The starting design is an antibody Fv that sits against a largely helical surface of an AraC-family transcriptional regulator from an unclassified Pseudomonas, possibly a single domain of that protein. Every structure and outcome here comes from computational prediction, with nothing measured in a laboratory.

Target: MDTGNAQSDLPAIRLSAWQLCRAKQLIEAHLDEPLSIAWLARECSLSRCHFSCAFHGSTGVSPHQWLTRARLARARNLLLAGNSVAAVACACGFNDQAHFARVFSRWQGLAPSRWRSAQQLDG

Starting design: VH: EVQLVESGGGLVQPGGSLRLSCATSGYTVGDYRTHWMRQAPGKGLEWVAGIGIYGVDTSYADSVKGRFTISVDKSKNTLYLQMNSLRAEDTAVYYCARDGNKGRGGFYVGPDVWGQGTLVTVSS VL: DIQMTQSPSSLSASVGDRVTITCRASQDIYHELNWYQQKPGKAPKLLIYYADSLQSGVPSRFSGSGSGTDYTLTISSLQPEDFATYYCQQDDRTPLTFGAGTKVEIK

In silico complex, binder last:
């Protein structure tokens, strides 16, 4: 019988292999639109709380962080392809260009257009 | 080991100037954002200024704009806060903090390493 | 500027208690919220970043949750070393802003 005390540091709960694969696929397929964590959990046959804990147990990060990393990877590619910052924000699921610019700057260290210029100079 | 060490604090009269230093080691200072934070005695934390990677994109709290200047000397792996026109309300312990803008595997982590702080007292 | 309203300002608790601290932002901060622990005479220590991500080396009894404007830090079973002041801080945009702090004291 689990008492829930001295074993609080036991290995975190994890997604099954199929749940993890499904979650990653759904995230990648929905980068350009709002993505509900509750919806994602239901697609993996889990409650939101269970899914978030298990996703973190399997990947080491929250579903929100995973989604943001994936969106920024697409954003970098689109910026290098010459798209405007406004177009990139929209294509990566940001409804607010200013928010996109702040997130990009925080994660990449430079504002989007300045970051693009720095990549070409390193070229 | 990553370390930040603040220095340059002391007693100064209103209207005076001080320059704080933040000596960094264990990483390249230009690869991370860095902030100056402060805490008045018995009070909470307040953000003062920030500087982005490569030493660009400076920002300041409204209470210090025009009086304080953040800068970096990459050759010395050191950040500075030049404080001019000091006021009594600037009395605080000043911390520098590295902003971990690249987490594990490229994920963002916030201000994860702080210095021990340096005390600035502004009084007549 | 984004105001961070933290509550309570202080609380008394015993070892083993569950402690909950809340933080409300004046507008959406998109999960860009950090939690810090500070002991007297020491620099703040990052506990939680991105609202719900546990910093390396921080015990699993600490957890963060929330979205939009409302965020929570929970300590599931308070330990003697957890008596400290806790701060939330939004990291969405400059100026970066902190809550006023919550002092957790021995009952």
């Amino acid at each position: 019988m689990d008492t829930g005390n001295a074993q609080s540091d036991l290995p975190a709960i994890r997604l099954s292999a199929w749940q993890l694969c499904r979650a990653k696929q759904l995230i990648e397929a929905h980068l350009d639109e709002p993505l509900s964590i509750a919806w994602l959990a239901r697609e993996c046959s889990l409650s939101r709380c269970h899914f978030s804990c298990a996703f973190h147990g399997s990947t080491g990060v929250s579903p929100h962080q995973w989604l943001t990393r994936a969106r920024l990877a697409r954003a970098r590619n689109l910026l290098l392809a010459g798209n405007s910052v406004a177009a990139v924000a929209c294509a990566c699921g940001f409804n607010d260009q200013a928010h996109f610019a702040r997130v990009f700057s925080r994660w990449q260290g430079l504002a989007p257009s300045r970051w693009r210029s720095a990549q070409q100079l390193d070229g | 080991e990553v370390q930040l060490v603040e220095s340059g604090g002391g007693l100064v009269q209103p209207g005076g100037s001080l320059r704080l230093s933040c000596a960094t080691s264990g990483y390249t200072v230009g690869d991370y954002r860095t902030h100056w934070m402060r805490q008045a005695p018995g009070k909470g934390l307040e953000w003062v200024a920030g500087i982005g990677i490569y030493g660009v994109d400076t920002s300041y709290a409204d209470s210090v704009k025009g009086r304080f200047t953040i800068s970096v000397d990459k050759s010395k792996n050191t950040l500075y806060l030049q404080m001019n026109s000091l006021r009594a309300e600037d009395t605080a312990v000043y911390y520098c903090a590295r902003d971990g803008n690249k987490g594990r595997g490229g994920f963002y982590v916030g201000p994860d390493v702080w210095g021990q702080g340096t005390l600035v007292t502004v009084s007549s | 500027d984004i105001q961070m309203t933290q509550s309570p300002s202080s609380l008394s608790a015993s070892v083993g208690d569950r402690v909950t601290i809340t933080c409300r932002a004046s507008q959406d901060i998109y999960h860009e919220l950090n939690w810090y622990q500070q002991k007297p005479g020491k620099a703040p220590k990052l506990l939680i970043y991105y609202a719900d991500s546990l910093q390396s080396g921080v015990p699993s009894r600490f957890s963060g949750s929330g979205s939009g404007t409302d965020y929570t830090l929970t300590i599931s079973s308070l330990q003697p070393e957890d008596f400290a002041t806790y701060y939330c801080q939004q990291d969405d945009r400059t100026p970066l802003t902190f809550g006023a702090g919550t002092k957790v004291e021995i009952k």

Residues are numbered sequentially along each chain, not by an antibody scheme. Heavy-chain F107 and Y108, in CDR-H3, lie against the target around Q65 and W107, while CDR-H2 reaches target G109, L110 and R114. The light-chain loops cover target H64 and the helix bearing H99, R102 and R106.

Round 1 changes R to Q at heavy-chain position 104, and the modelled interaction stays about the same. The arginine only grazes target T59 and G60, and the glutamine finds no lasting partner, so the positive charge appears to contribute little. The starting design remains the running best.

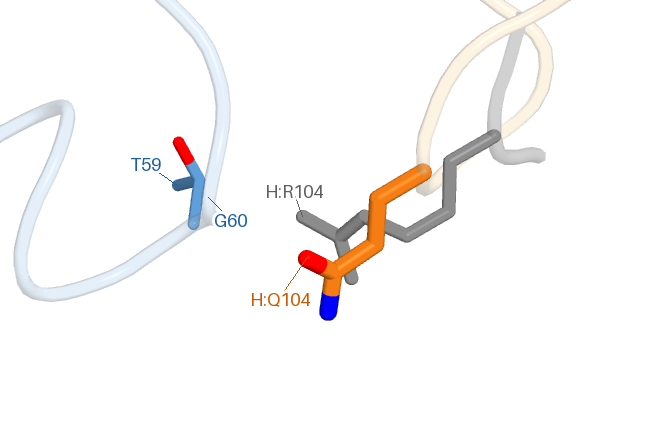
R to Q at heavy-chain position 104 near target T59 and G60, with the old side chain gray, the new one orange and target residues blue. Only one of the repeated predictions is pictured each time, with dashes for its possible hydrogen bonds; the text goes by what most predictions agree on, which may be fewer bonds.

Round 2 combines F to M at heavy-chain position 107, H to Y at light-chain position 31 and E to Y at light-chain position 32, and it outperforms the running best in silico. Light-chain Y32 gives up the glutamate's salt bridge to target R106, but rests against V103, R106 and W107 and hydrogen-bonds to W107. Light-chain Y31 still meets target H64, without the histidine's hydrogen bond. Heavy-chain M107 keeps target V61 and Q65 but loses W66, R69 and W107. This round alone cannot assign credit, and all three substitutions are carried forward.

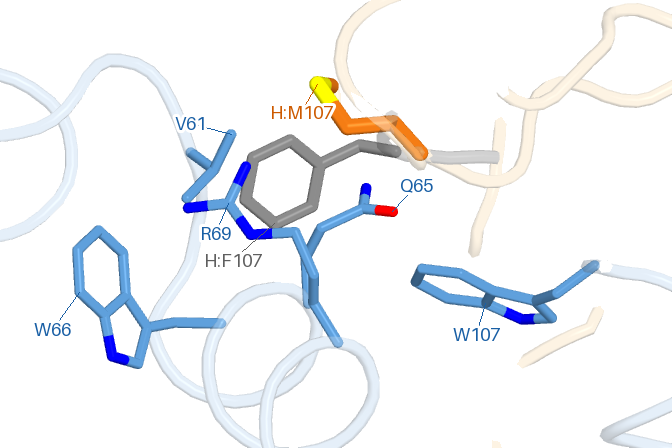
F to M at heavy-chain position 107, with target V61, Q65, W66, R69 and W107.

Round 3 reverts Y to E at light-chain position 32, and the modelled interaction gets much weaker. The salt bridge to target R106 returns, but the ring's packing and the hydrogen bond to target W107 disappear. The reversal isolates the tyrosine, which is retained, and suggests that this partly nonpolar patch rewards a hydrogen-bonding aromatic more than a matching charge.

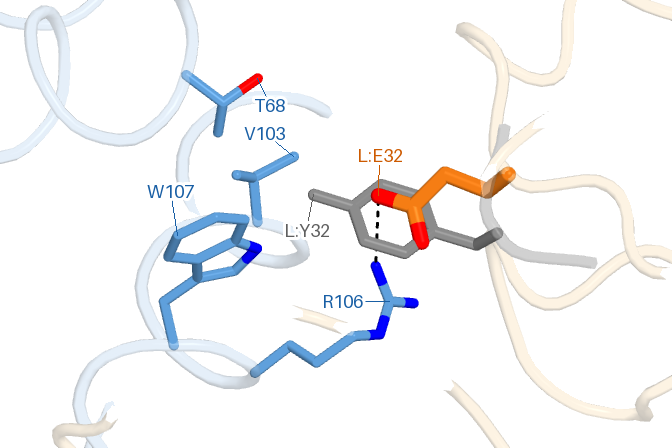
Y to E at light-chain position 32, with target T68, V103, R106 and W107.

In round 4, D to Y at heavy-chain position 57 underperforms in silico. The tyrosine lies against target L110 and hydrogen-bonds to the backbone of target A111, but the aspartate's salt bridge with target R114 is gone. Here the charge pair seems worth more than the added packing, and the aspartate stays.

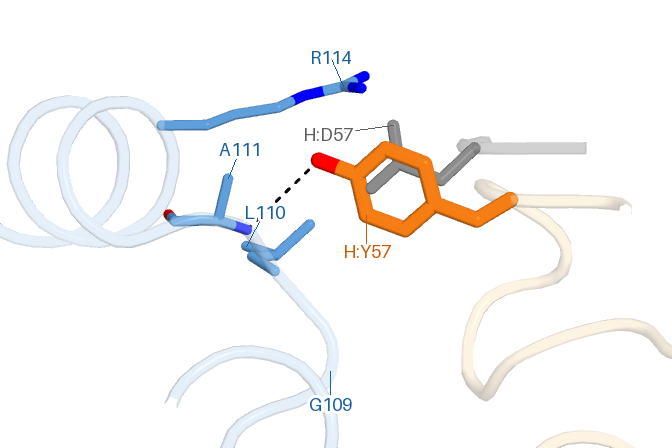
D to Y at heavy-chain position 57, with target G109, L110, A111 and R114.

Round 5 introduces D to L at heavy-chain position 57, Y to L at heavy-chain position 108 and R to H at light-chain position 93, and the modelled interaction becomes far weaker. The original residues respectively pair with target R114, cover target R106 and W107, and lean on target R102. The variant cannot be placed reliably on the target, so contacts cannot show which substitution is responsible. None is kept.

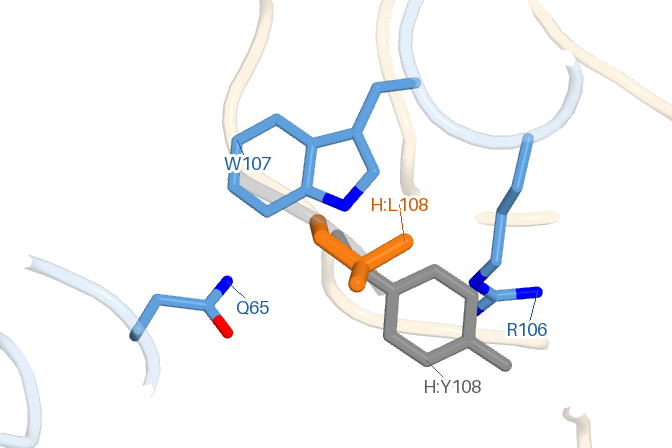
Y to L at heavy-chain position 108, with target Q65, R106 and W107.

With R to G at heavy-chain position 104 in round 6, the modelled interaction gets stronger. The arginine has no persistent target contact, whereas the glycine's backbone hydrogen-bonds to the backbone of target W107. Since glutamine makes no clear difference here, removing the charge is an unlikely explanation. More plausibly, glycine lets CDR-H3 adopt a shape that brings its main chain to the target. This variant becomes the running best.

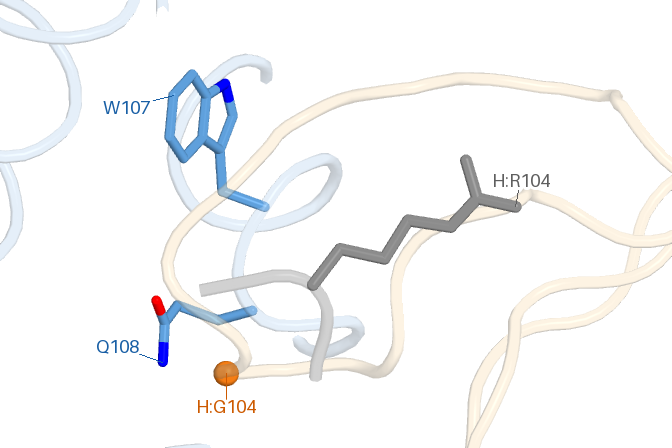
R to G at heavy-chain position 104 near target W107 and Q108, with the old binder laid onto the new pose.

Round 7 joins Y to F at heavy-chain position 108 with Y to N at light-chain position 30 and Y to R at light-chain position 31, and it underperforms by a wide margin in silico. Heavy-chain F108 keeps the tyrosine's contacts, and light-chain R31 still rests on target H64. Light-chain N30 only brushes target H99 and R102, where the former ring packs against H99. That loss may contribute, but the effects are not separable in this round, and the set is dropped.

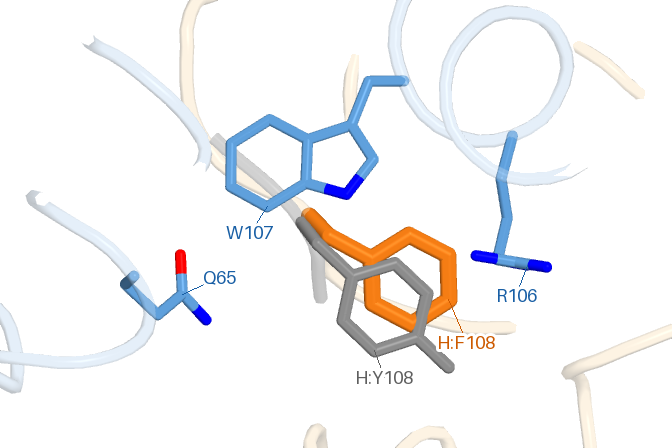
Y to F at heavy-chain position 108, with target Q65, R106 and W107.

Round 8 makes Y to F at heavy-chain position 108 alone, and the modelled interaction again gets much weaker. Both residues hydrogen-bond through their backbone to target Q65 and lie against target R106 and W107, so their own contacts do not explain the result. Nearby contacts rearrange: target R106 gains heavy-chain R33 and D99 as partners, but loses its packing with light-chain Y32 and its hydrogen bond to the light-chain D92 backbone. The hydroxyl may help organize this junction, and its removal could suffice to explain round 7. The tyrosine stays.

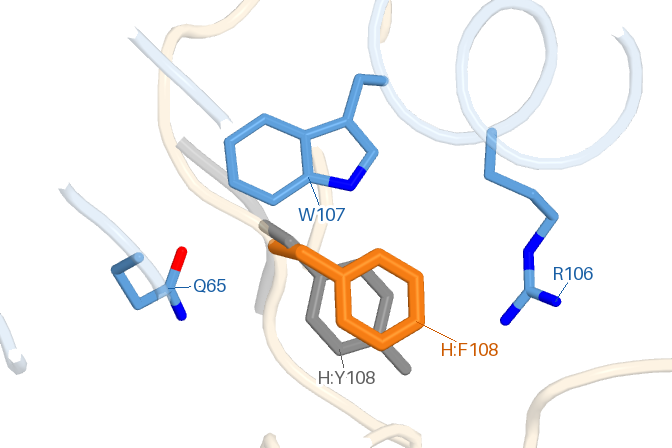
The single substitution Y to F at heavy-chain position 108, beside target Q65, R106 and W107.

Round 9, S to G at light-chain position 53, performs about level with the running best in silico. The serine by now only skims target S62 and Q65, and the glycine makes no stable contact, consistent with a peripheral position. The substitution is not adopted.

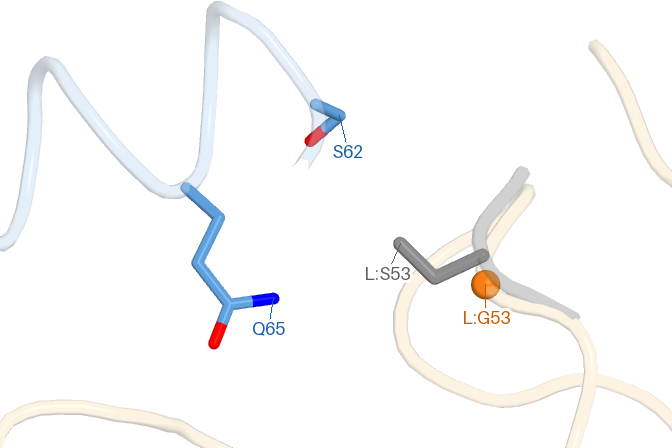
S to G at light-chain position 53, with target S62 and Q65.

Round 10 makes three heavy-chain substitutions, G to Q at position 103, G to F at position 104 and Y to Q at position 108, and the modelled interaction weakens sharply. No dependable pose emerges, so the new contacts are unknown. Replacing both glycines may restrict the loop near target W107 while the ring covering target R106 and W107 is also removed, but no single cause is established. The running best is unchanged.

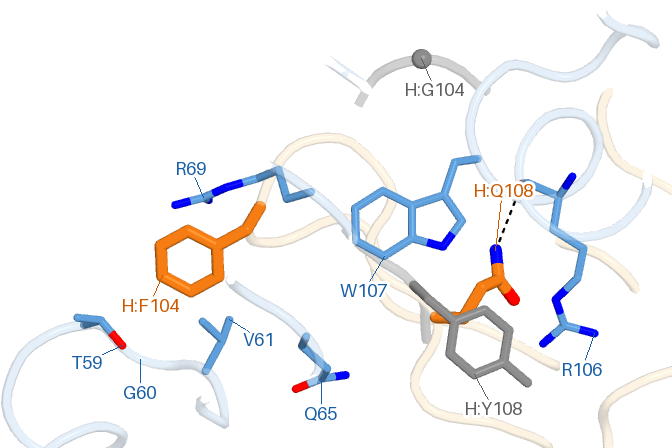
Y to Q at heavy-chain position 108 and G to F at heavy-chain position 104, with target residues including V61, Q65, R69, R106 and W107.

In round 11, G to T at heavy-chain position 103 makes the modelled interaction weaker. The glycine has only marginal contact with target W107 and Q108, and the threonine has none that persists. However, neighboring heavy-chain G104 loses its backbone hydrogen bond to target W107, suggesting that a branched side chain disturbs the loop shape behind that bond. The glycine is retained.

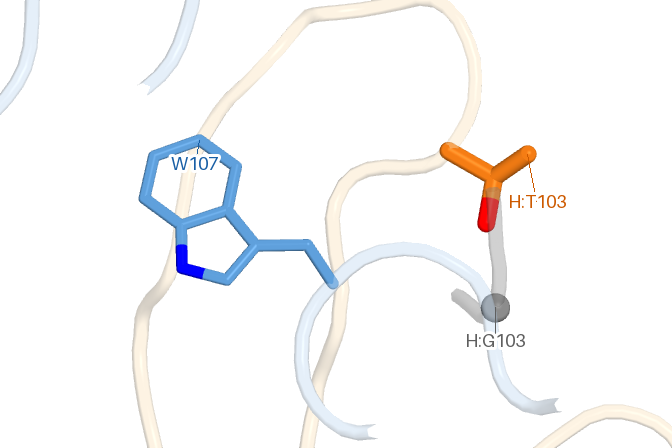
G to T at heavy-chain position 103 near target W107, with the old binder laid onto the new pose.

Round 12 combines I to H at heavy-chain position 53, Y to V at heavy-chain position 108 and D to L at light-chain position 52, and it greatly underperforms in silico. Heavy-chain H53 and V108 keep their predecessors' partners, and light-chain L52 settles against target S62. Elsewhere, light-chain Y50 loses contact with target W107, and the light-chain D92 backbone loses its hydrogen bond to target R102. Round 8 makes the missing tyrosine a likely contributor, though the other substitutions may also matter. All are discarded.

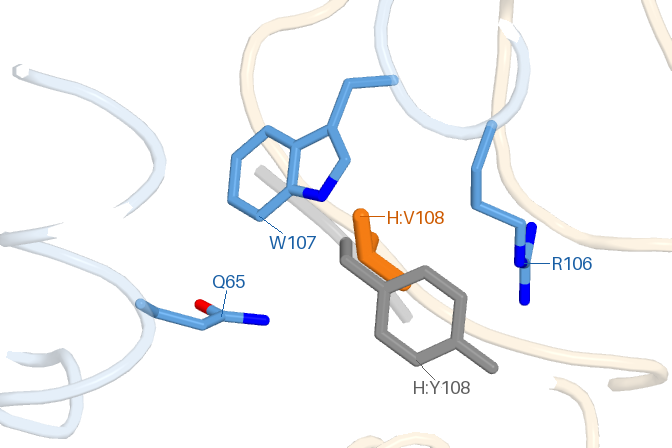
Y to V at heavy-chain position 108, with target Q65, R106 and W107.

Round 13 changes D to G at light-chain position 92, leaving the modelled interaction far weaker. The aspartate forms salt bridges and backbone hydrogen bonds with target R102 and R106, while the glycine keeps only the backbone bond to R106. The bond between heavy-chain G104 and target W107 also disappears. A carboxylate appears to anchor these arginines, which lie one helical turn apart, and the aspartate stays.

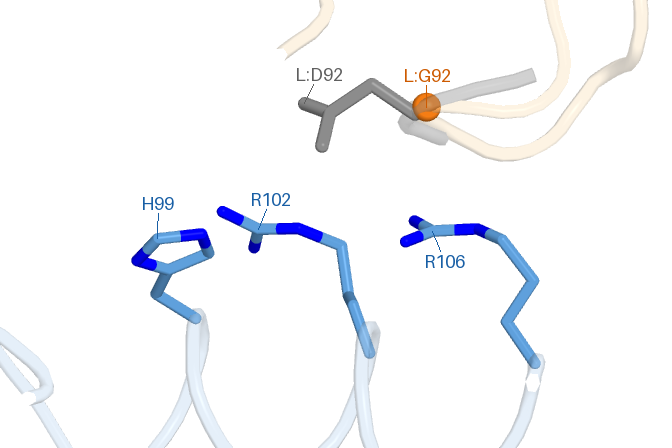
D to G at light-chain position 92, with target H99, R102 and R106.

In round 14, Y to F at light-chain position 50 outperforms the running best in silico and is carried forward. The ring still lies against target H64 and Q65, although the hydrogen bonds to target H64 and T68 and the packing with target W107 are lost. These contacts do not account for the gain. One possibility is that taking the hydroxyl out of water costs more than its hydrogen bond repays.

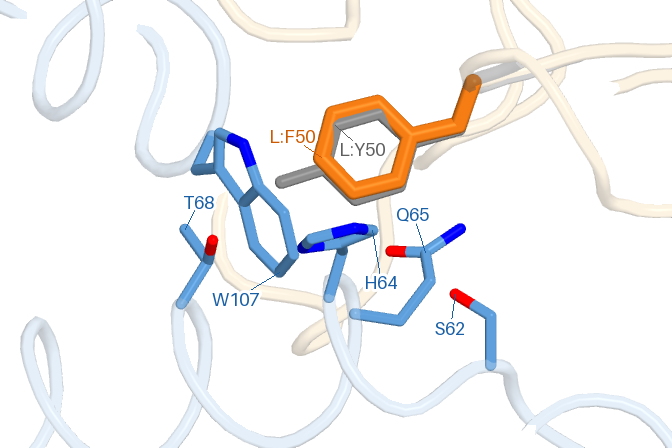
Y to F at light-chain position 50, with target S62, H64, Q65, T68 and W107.

Round 15 changes G to S at heavy-chain position 105, with essentially no change in the modelled interaction. Either residue makes only glancing contact with target W107, and added packing elsewhere, on target R106, L110 and R114, brings no clear benefit. A small side chain seems tolerated here, but the substitution is not adopted.

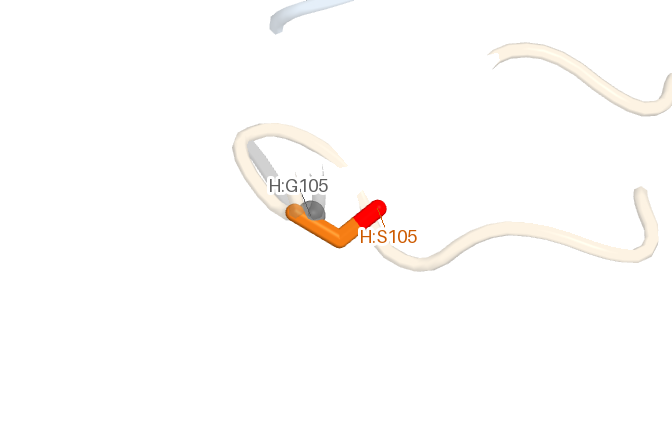
G to S at heavy-chain position 105, with no target residue close enough to be drawn.

The overall best is the design from round 14, which far outperforms the start in silico. Its heavy-chain substitutions are R to G at position 104 and F to M at position 107. Its light-chain substitutions are H to Y at position 31, E to Y at position 32 and Y to F at position 50.

Final design: VH: EVQLVESGGGLVQPGGSLRLSCATSGYTVGDYRTHWMRQAPGKGLEWVAGIGIYGVDTSYADSVKGRFTISVDKSKNTLYLQMNSLRAEDTAVYYCARDGNKGGGGMYVGPDVWGQGTLVTVSS VL: DIQMTQSPSSLSASVGDRVTITCRASQDIYYYLNWYQQKPGKAPKLLIYFADSLQSGVPSRFSGSGSGTDYTLTISSLQPEDFATYYCQQDDRTPLTFGAGTKVEIK

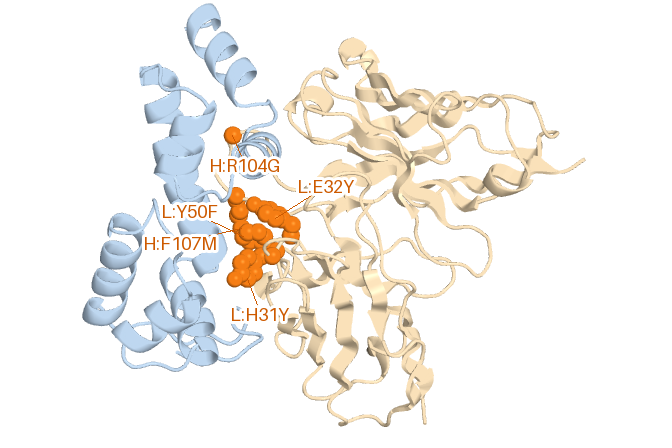
The whole final complex, with the target pale blue, the binder pale orange and side chains that differ from the start as orange spheres.

The predictions favor a binder built around target R102, R106 and W107. Tyrosines at light-chain position 32 and heavy-chain position 108 engage the patch at target R106 and W107, while aspartate at light-chain position 92 pairs with the arginines. Glycines at heavy-chain positions 103 and 104 appear to let the loop backbone reach target W107. On the flanks, the predictions prefer aspartate at heavy-chain position 57, facing target R114, and phenylalanine at light-chain position 50, against target H64 and Q65. Light-chain Y30 and Y31 cover target H99 and H64, though their separate value is untested, as is that of heavy-chain M107.

The predictions disfavor removing either aspartate, placing glutamate at light-chain position 32 or threonine at heavy-chain position 103, and replacing heavy-chain Y108, even with phenylalanine. Small changes at light-chain position 53 and heavy-chain position 105 are expected to matter little.